Nanobody variants against a molybdopterin oxidoreductase

An arginine on a loop stood out at the binding site of the target, a molybdopterin oxidoreductase from Eubacteriales. The starting nanobody met it with an acidic side chain, an aromatic ring and backbone hydrogen bonds. All structures and binding changes described here were predicted by computation, and none was observed in an experiment.

Target sequence: MDTRKLVCTVCPNSCGITVELNEKAEAVRVLGNKCPRGEAFARQEITCPVRVITSTALLRCEDGREALLPVRSSEAFALSKHARAMELLRHVTVRSPVRMGDIIIRNLLDTGVDLIASCDS

Starting nanobody: QVQLVESGGGLVQPGGSLRLSCAASGRGFSYYDMNWVRQPPGKGLEWVSGINYNDNVITYADSVEGRFTIIRDNDKKMVYLQMTSLKTEDTAVYYCARTPSLFGLADYEGQGTQVTVSS

Residues were numbered sequentially along each chain, without an antibody scheme. The loop arginine was Arg106, surrounded by the binder's Tyr31, Asp33, Tyr53 and Pro100. Nearby, binder residues 56 to 60 paired backbone to backbone with the target stretch from His91 to Arg95, where a helix gave way to a strand. The binder's Phe103 rested on target Leu88, Val92 and Ile105. Each trial was made from, and compared with, the best design so far, called the reference.

Trial 1. Val57→Ile lengthened a binder side chain that lay against target Val94 and Ile104. The mutation was expected to hurt binding greatly, and the start remained the reference. No reliable pose was obtained, so crowding by the extra carbon was only a possible explanation.

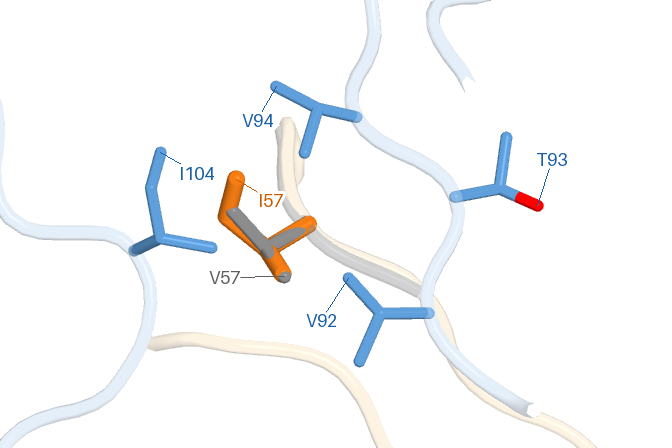
Val57→Ile laid onto the earlier pose near target Val92, Val94 and Ile104, with the old side chain gray, the new one orange and target residues blue. Dashes in these pictures mark polar contacts in a single prediction; the text goes by what most predictions agree on, which may be fewer bonds.

Trial 2. Asn56→Phe and Ile58→Asn changed residues whose backbones paired with target Arg95 and Thr93, respectively; Ile58 also leaned on Arg95. Together they were expected to help, and both entered the reference. The backbone pairing survived, Phe56 settled against target Val94, Val98, Asp102 and Ile104, and Asn58 hydrogen-bonded to Arg95. The binder's Phe103 also reached target His91, while its Val57 lost touch with Val94. Covering a largely nonpolar patch with a ring probably contributed, though this trial could not separate the mutations.

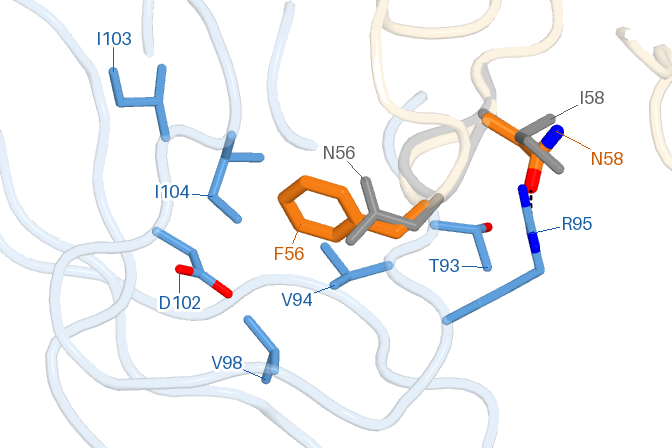
Asn56→Phe and Ile58→Asn beside target Thr93, Val94, Arg95, Val98 and Ile104.

Trial 3. Tyr31→Lys altered a residue whose backbone bonded to target Arg106, and Phe56→Arg replaced the ring on the nonpolar patch. The pair was expected to hurt and was dropped. Lys31 kept the backbone bond. Arg56 still paired with target Arg95 and added a hydrogen bond to the backbone of Ser96, but it gave up the ring's packing, the likelier source of the loss.

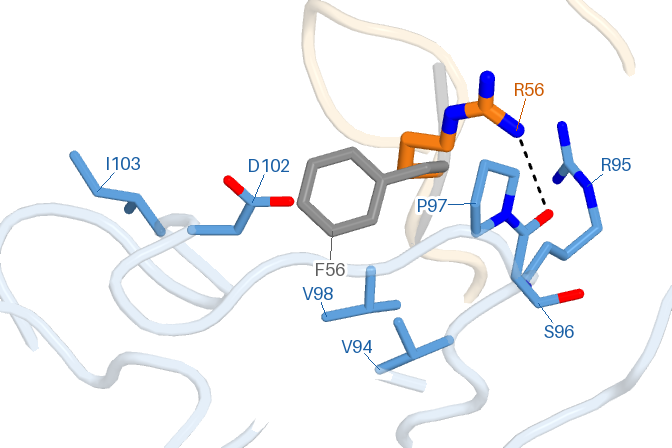
Phe56→Arg with target Val94, Arg95, Ser96 and Val98.

Trial 4. Ser101→Trp put a bulky ring where serine had only grazed target Arg106 and Asn107. This was expected to hurt, so serine stayed. Trp101 lay against both residues and hydrogen-bonded to target Asp110, and the binder's Pro100 gained a backbone bond to Arg106. The binder's Phe103, however, lost contact with target His91. The ring may have shifted the binder slightly, but the contacts did not clearly explain the result.

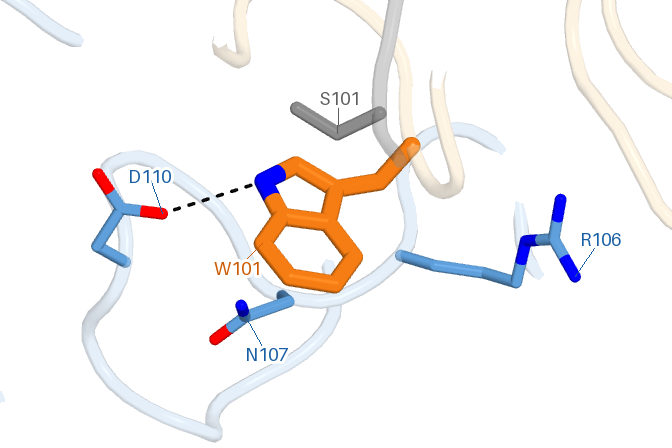
Ser101→Trp near target Arg106, Asn107 and Asp110, with the old binder laid onto the new pose.

Trial 5. Phe56→Trp enlarged the ring on the nonpolar patch, while Asn58→Ser shortened the side chain bonded to target Arg95. The combination was expected to hurt severely, and the reference stood. The variant could not be placed with confidence. Tryptophan may have been too large for the patch, although serine could have shared the blame.

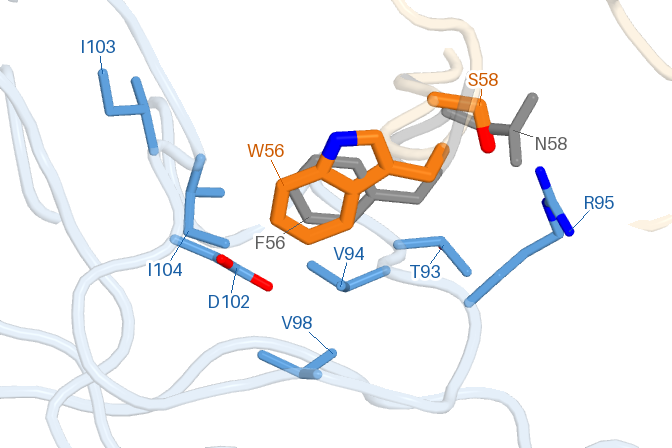
Phe56→Trp and Asn58→Ser near target Thr93, Arg95, Val98 and Ile104.

Trial 6. Phe56→Tyr added a hydroxyl to the ring lying on target Val94, Val98, Asp102 and Ile104. That alone was expected to hurt greatly, and phenylalanine was retained. No dependable pose emerged. One plausible reading was that the longer, more polar ring could not sit where phenylalanine had, since burying a hydroxyl without a partner is costly.

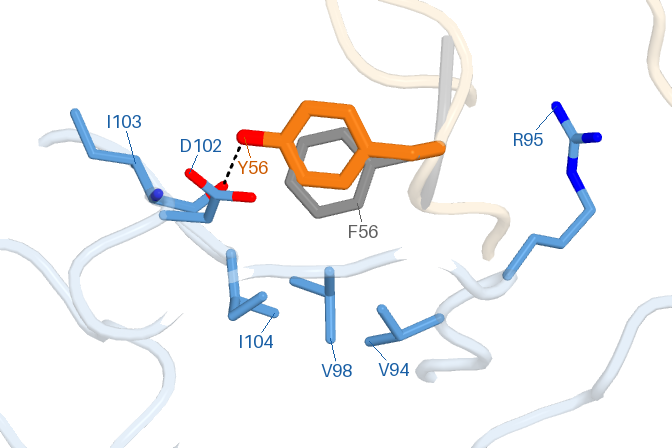
Phe56→Tyr among target Val94, Val98, Asp102 and Ile104.

Trial 7. Ile51→Val and Pro100→Glu changed residues that, in the reference, only brushed target Arg95 and Arg106, respectively. They were expected to help, and this variant became the reference. Val51 remained at the margin, Glu100 made a backbone hydrogen bond to Arg106, and the binder's Leu102 came to rest on target Ile105. Removing proline may have let the loop settle, and a negative charge could suit the nearby arginine, though no new salt bridge appeared. Neither mutation was tested alone.

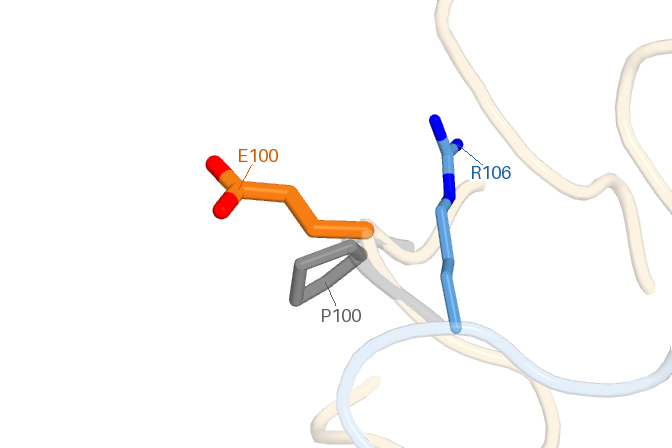
Pro100→Glu beside target Arg106.

Trial 8. Phe56→Asn put the starting residue back in place of the ring that spanned target Val94, Val98, Asp102 and Ile104. The reversal was expected to hurt and was not kept. Asn56 preserved the backbone pairing with target Arg95 but left the patch, and the binder's Val57 touched Val94 again. This single mutation showed that Phe56 mattered in its own right, most likely through nonpolar packing.

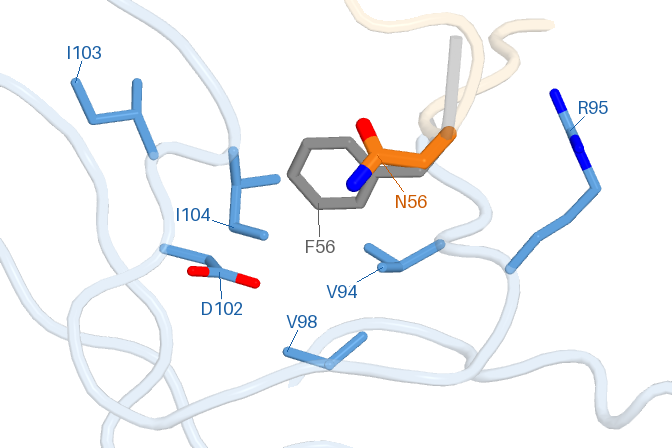
Phe56→Asn with target Val94, Arg95, Val98 and Ile104.

Trial 9. Tyr53→Leu exchanged the aromatic ring lying against target Arg106 for a branched aliphatic group. The exchange was expected to hurt substantially, leaving the reference unchanged. Leu53 scarcely reached the arginine. The binder also lost the backbone bond from Tyr31 to Arg106 and the contact of Leu102 with target Ile105. A flat ring suits arginine's planar, charged end, and here it may also have steadied the neighboring contacts.

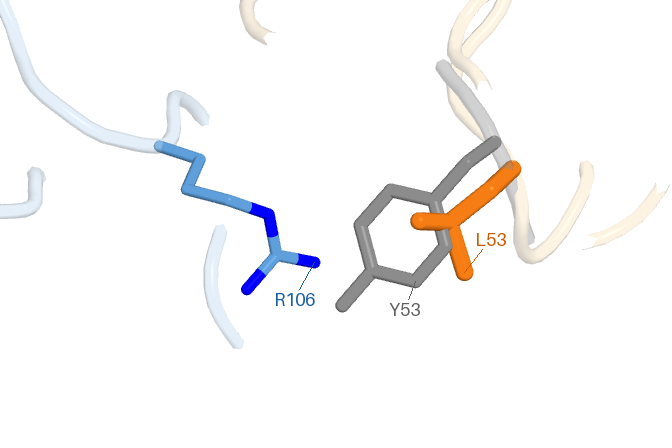
Tyr53→Leu next to target Arg106.

Trial 10. Asp55→Glu lengthened a residue that held target Arg95 through a salt bridge and a backbone hydrogen bond, and Phe56→Tyr modified the ring on the patch. These were expected to hurt greatly, and neither was adopted. Without a trustworthy pose, the fate of the salt bridge was unknown. Tyrosine alone had fared similarly, so little could be concluded about glutamate.

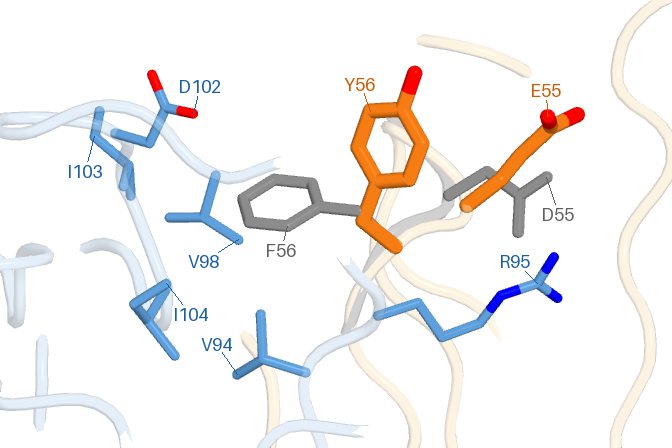
Asp55→Glu and Phe56→Tyr near target Val94, Arg95, Val98 and Ile104.

Trial 11. Tyr31→Gln, at a backbone contact with target Arg106, was combined with Phe56→Tyr on the nonpolar patch. The pair was expected to hurt and was set aside. Gln31 kept the backbone bond. Tyr56 still paired with target Arg95, but now lay against Ile103 and hydrogen-bonded to its backbone, while the binder's Leu102 lost target Ile105. The hydroxyl appeared to find a partner at the price of phenylalanine's broader packing. The contacts did not explain why tyrosine yielded a pose alongside Gln31.

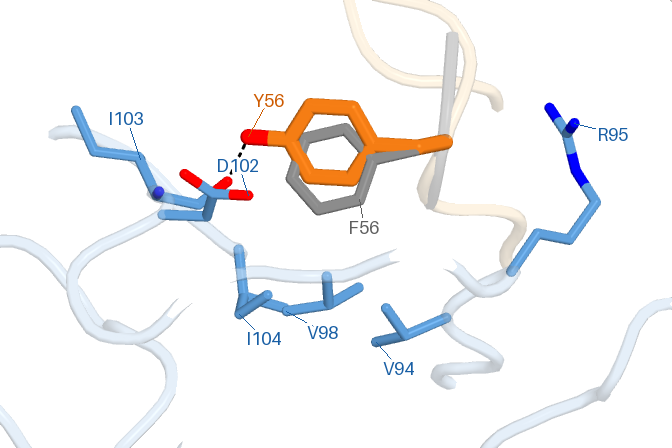
Phe56→Tyr beside target Val94, Arg95, Ile103 and Ile104.

Trial 12. Val57→Ile was tried in the current reference, where the valine rested only on target Ile104. It was again expected to hurt badly, and valine stayed. Once more the binder had no reliable placement. The same result in two backgrounds suggested that this position had little room to spare.

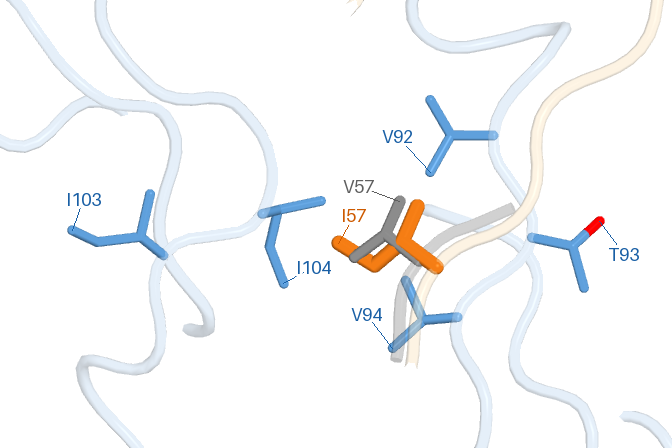
Val57→Ile near target Val92, Val94, Ile103 and Ile104.

Trial 13. Phe56→Asp and Asn58→Asp put acids in place of the ring on the patch and the amide bonded to target Arg95. The variant was expected to hurt binding by a wide margin and was discarded. Both backbone pairings held, Asp58 formed a salt bridge with Arg95, and the binder's Val57 regained target Val94, but the ring's packing vanished. The salt bridge apparently could not offset losing the ring and bringing charge near nonpolar residues.

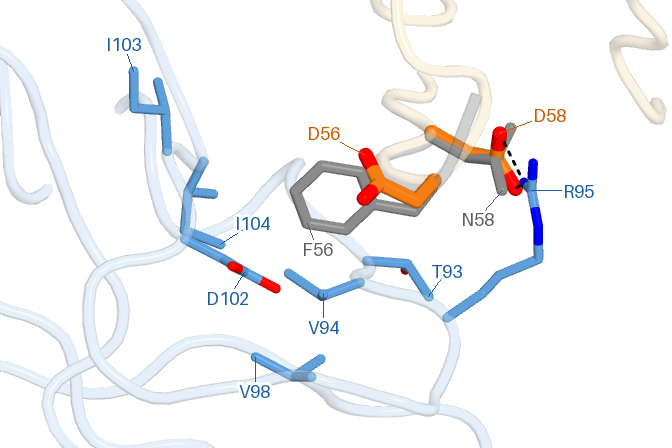
Phe56→Asp and Asn58→Asp with target Thr93, Val94, Arg95 and Asp102.

Trial 14. Gly104→Ala added a methyl group to a binder residue that had no consistent contact with the target. The mutation was expected to help and was carried into the reference. Ala104 made no consistent contact either, so the interface offered no explanation. Alanine restricts the backbone more than glycine does, and it may have steadied the binder loop carrying Leu102 and Phe103.

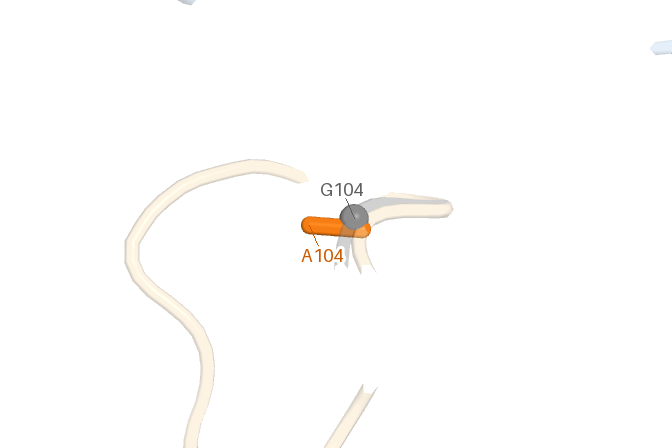
Gly104→Ala in the binder, with no target residue close enough to be drawn.

Trial 15. Phe56→Tyr changed the ring on the patch, and Asn58→His placed a ring where an amide had bonded to target Arg95. Jointly they were expected to hurt severely, and the reference held. The pose was too uncertain to interpret. The result matched the other tyrosine variants in direction and left the effect of histidine unresolved.

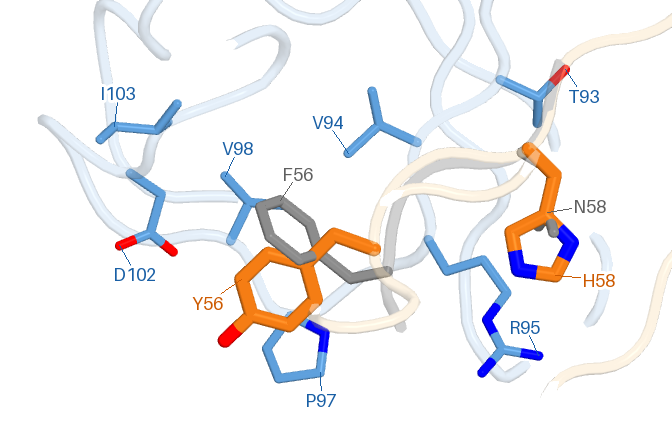
Phe56→Tyr and Asn58→His near target Thr93, Val94, Arg95 and Val98.

Trial 16. Asn52→Tyr enlarged a residue that made only glancing contact with target Ile103 and Ile104. This was expected to hurt greatly, so asparagine remained. No credible pose was found. A light contact need not mean free space, and the ring may have crowded the target loop or disturbed the binder's own.

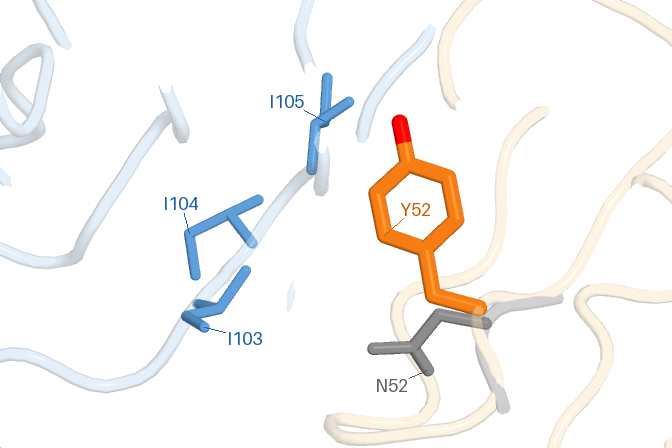
Asn52→Tyr laid onto the earlier pose, beside target Ile103, Ile104 and Ile105.

Trial 17. Phe56→Arg replaced the ring on the patch, and Glu100→Asp shortened a residue whose backbone bonded to target Arg106. The two were expected to hurt heavily and were not carried forward. Asp100 kept its bond, the binder's Ser101 gained one to the Arg106 backbone, and its Val57 regained target Val94. Arg56 hydrogen-bonded to the target backbone at Arg95 and Pro97 but abandoned the patch. As in trial 3, added polar contacts seemed a poor trade for the ring, though a cost from Asp100 could not be excluded.

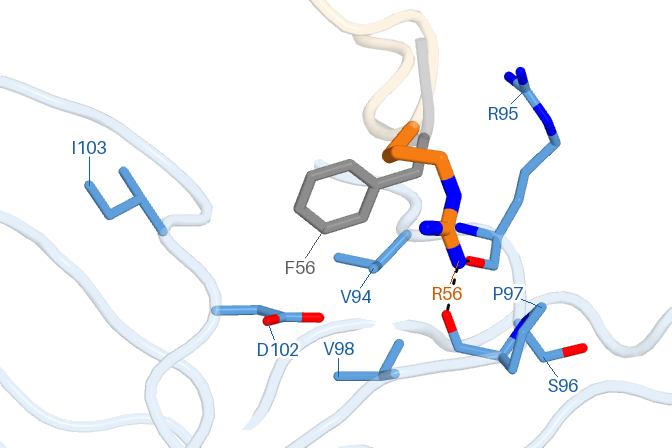
Phe56→Arg with target Val94, Arg95, Pro97 and Val98.

The best design overall came from trial 14 and carried Ile51→Val, Asn56→Phe, Ile58→Asn, Pro100→Glu and Gly104→Ala. Together these mutations were expected to help greatly relative to the start, and the interface was modelled with confidence.

Final nanobody: QVQLVESGGGLVQPGGSLRLSCAASGRGFSYYDMNWVRQPPGKGLEWVSGVNYNDFVNTYADSVEGRFTIIRDNDKKMVYLQMTSLKTEDTAVYYCARTESLFALADYEGQGTQVTVSS

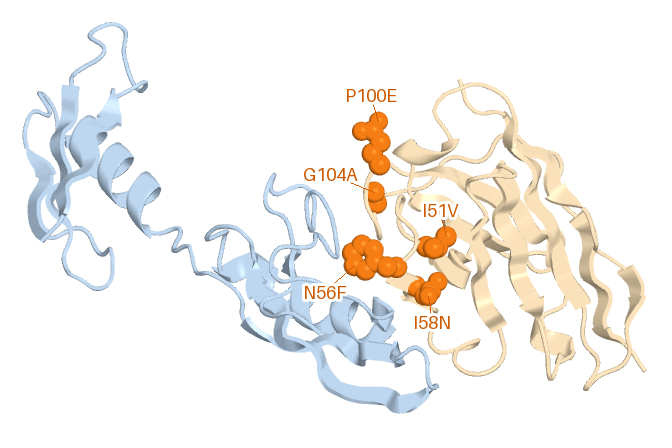
The whole final complex, with the target pale blue, the binder pale orange and the side chains that differ from the start as orange spheres.

The predictions favored a binder whose backbone at positions 56, 58 and 60 paired with target Arg95, Thr93 and His91, with closely fitted nonpolar side chains alongside. Phenylalanine suited position 56, covering the patch between the target's strand and loop, and valine suited 57. The binder's Leu102 extended this packing to target Ile105, and its Phe103 to Leu88, His91, Val92 and Ile105.

Around the target's arginines, the favored design offered acids and hydrogen-bonding groups: Asp55 and Asn58 for Arg95, Asp62 for Arg90, and Asp33 for Arg106. Arg106 also took backbone bonds from binder positions 31 and 100 and lay against Tyr53, whose ring leucine could not replace. Away from direct contact, alanine was preferred to glycine at binder position 104.

The predictions disfavored the larger side chains tried at binder positions 52, 57 and 101, and every variant that replaced Phe56, even with another aromatic residue. Extra hydrogen bonds or a salt bridge did not improve predicted binding in any variant that gave up that ring's packing.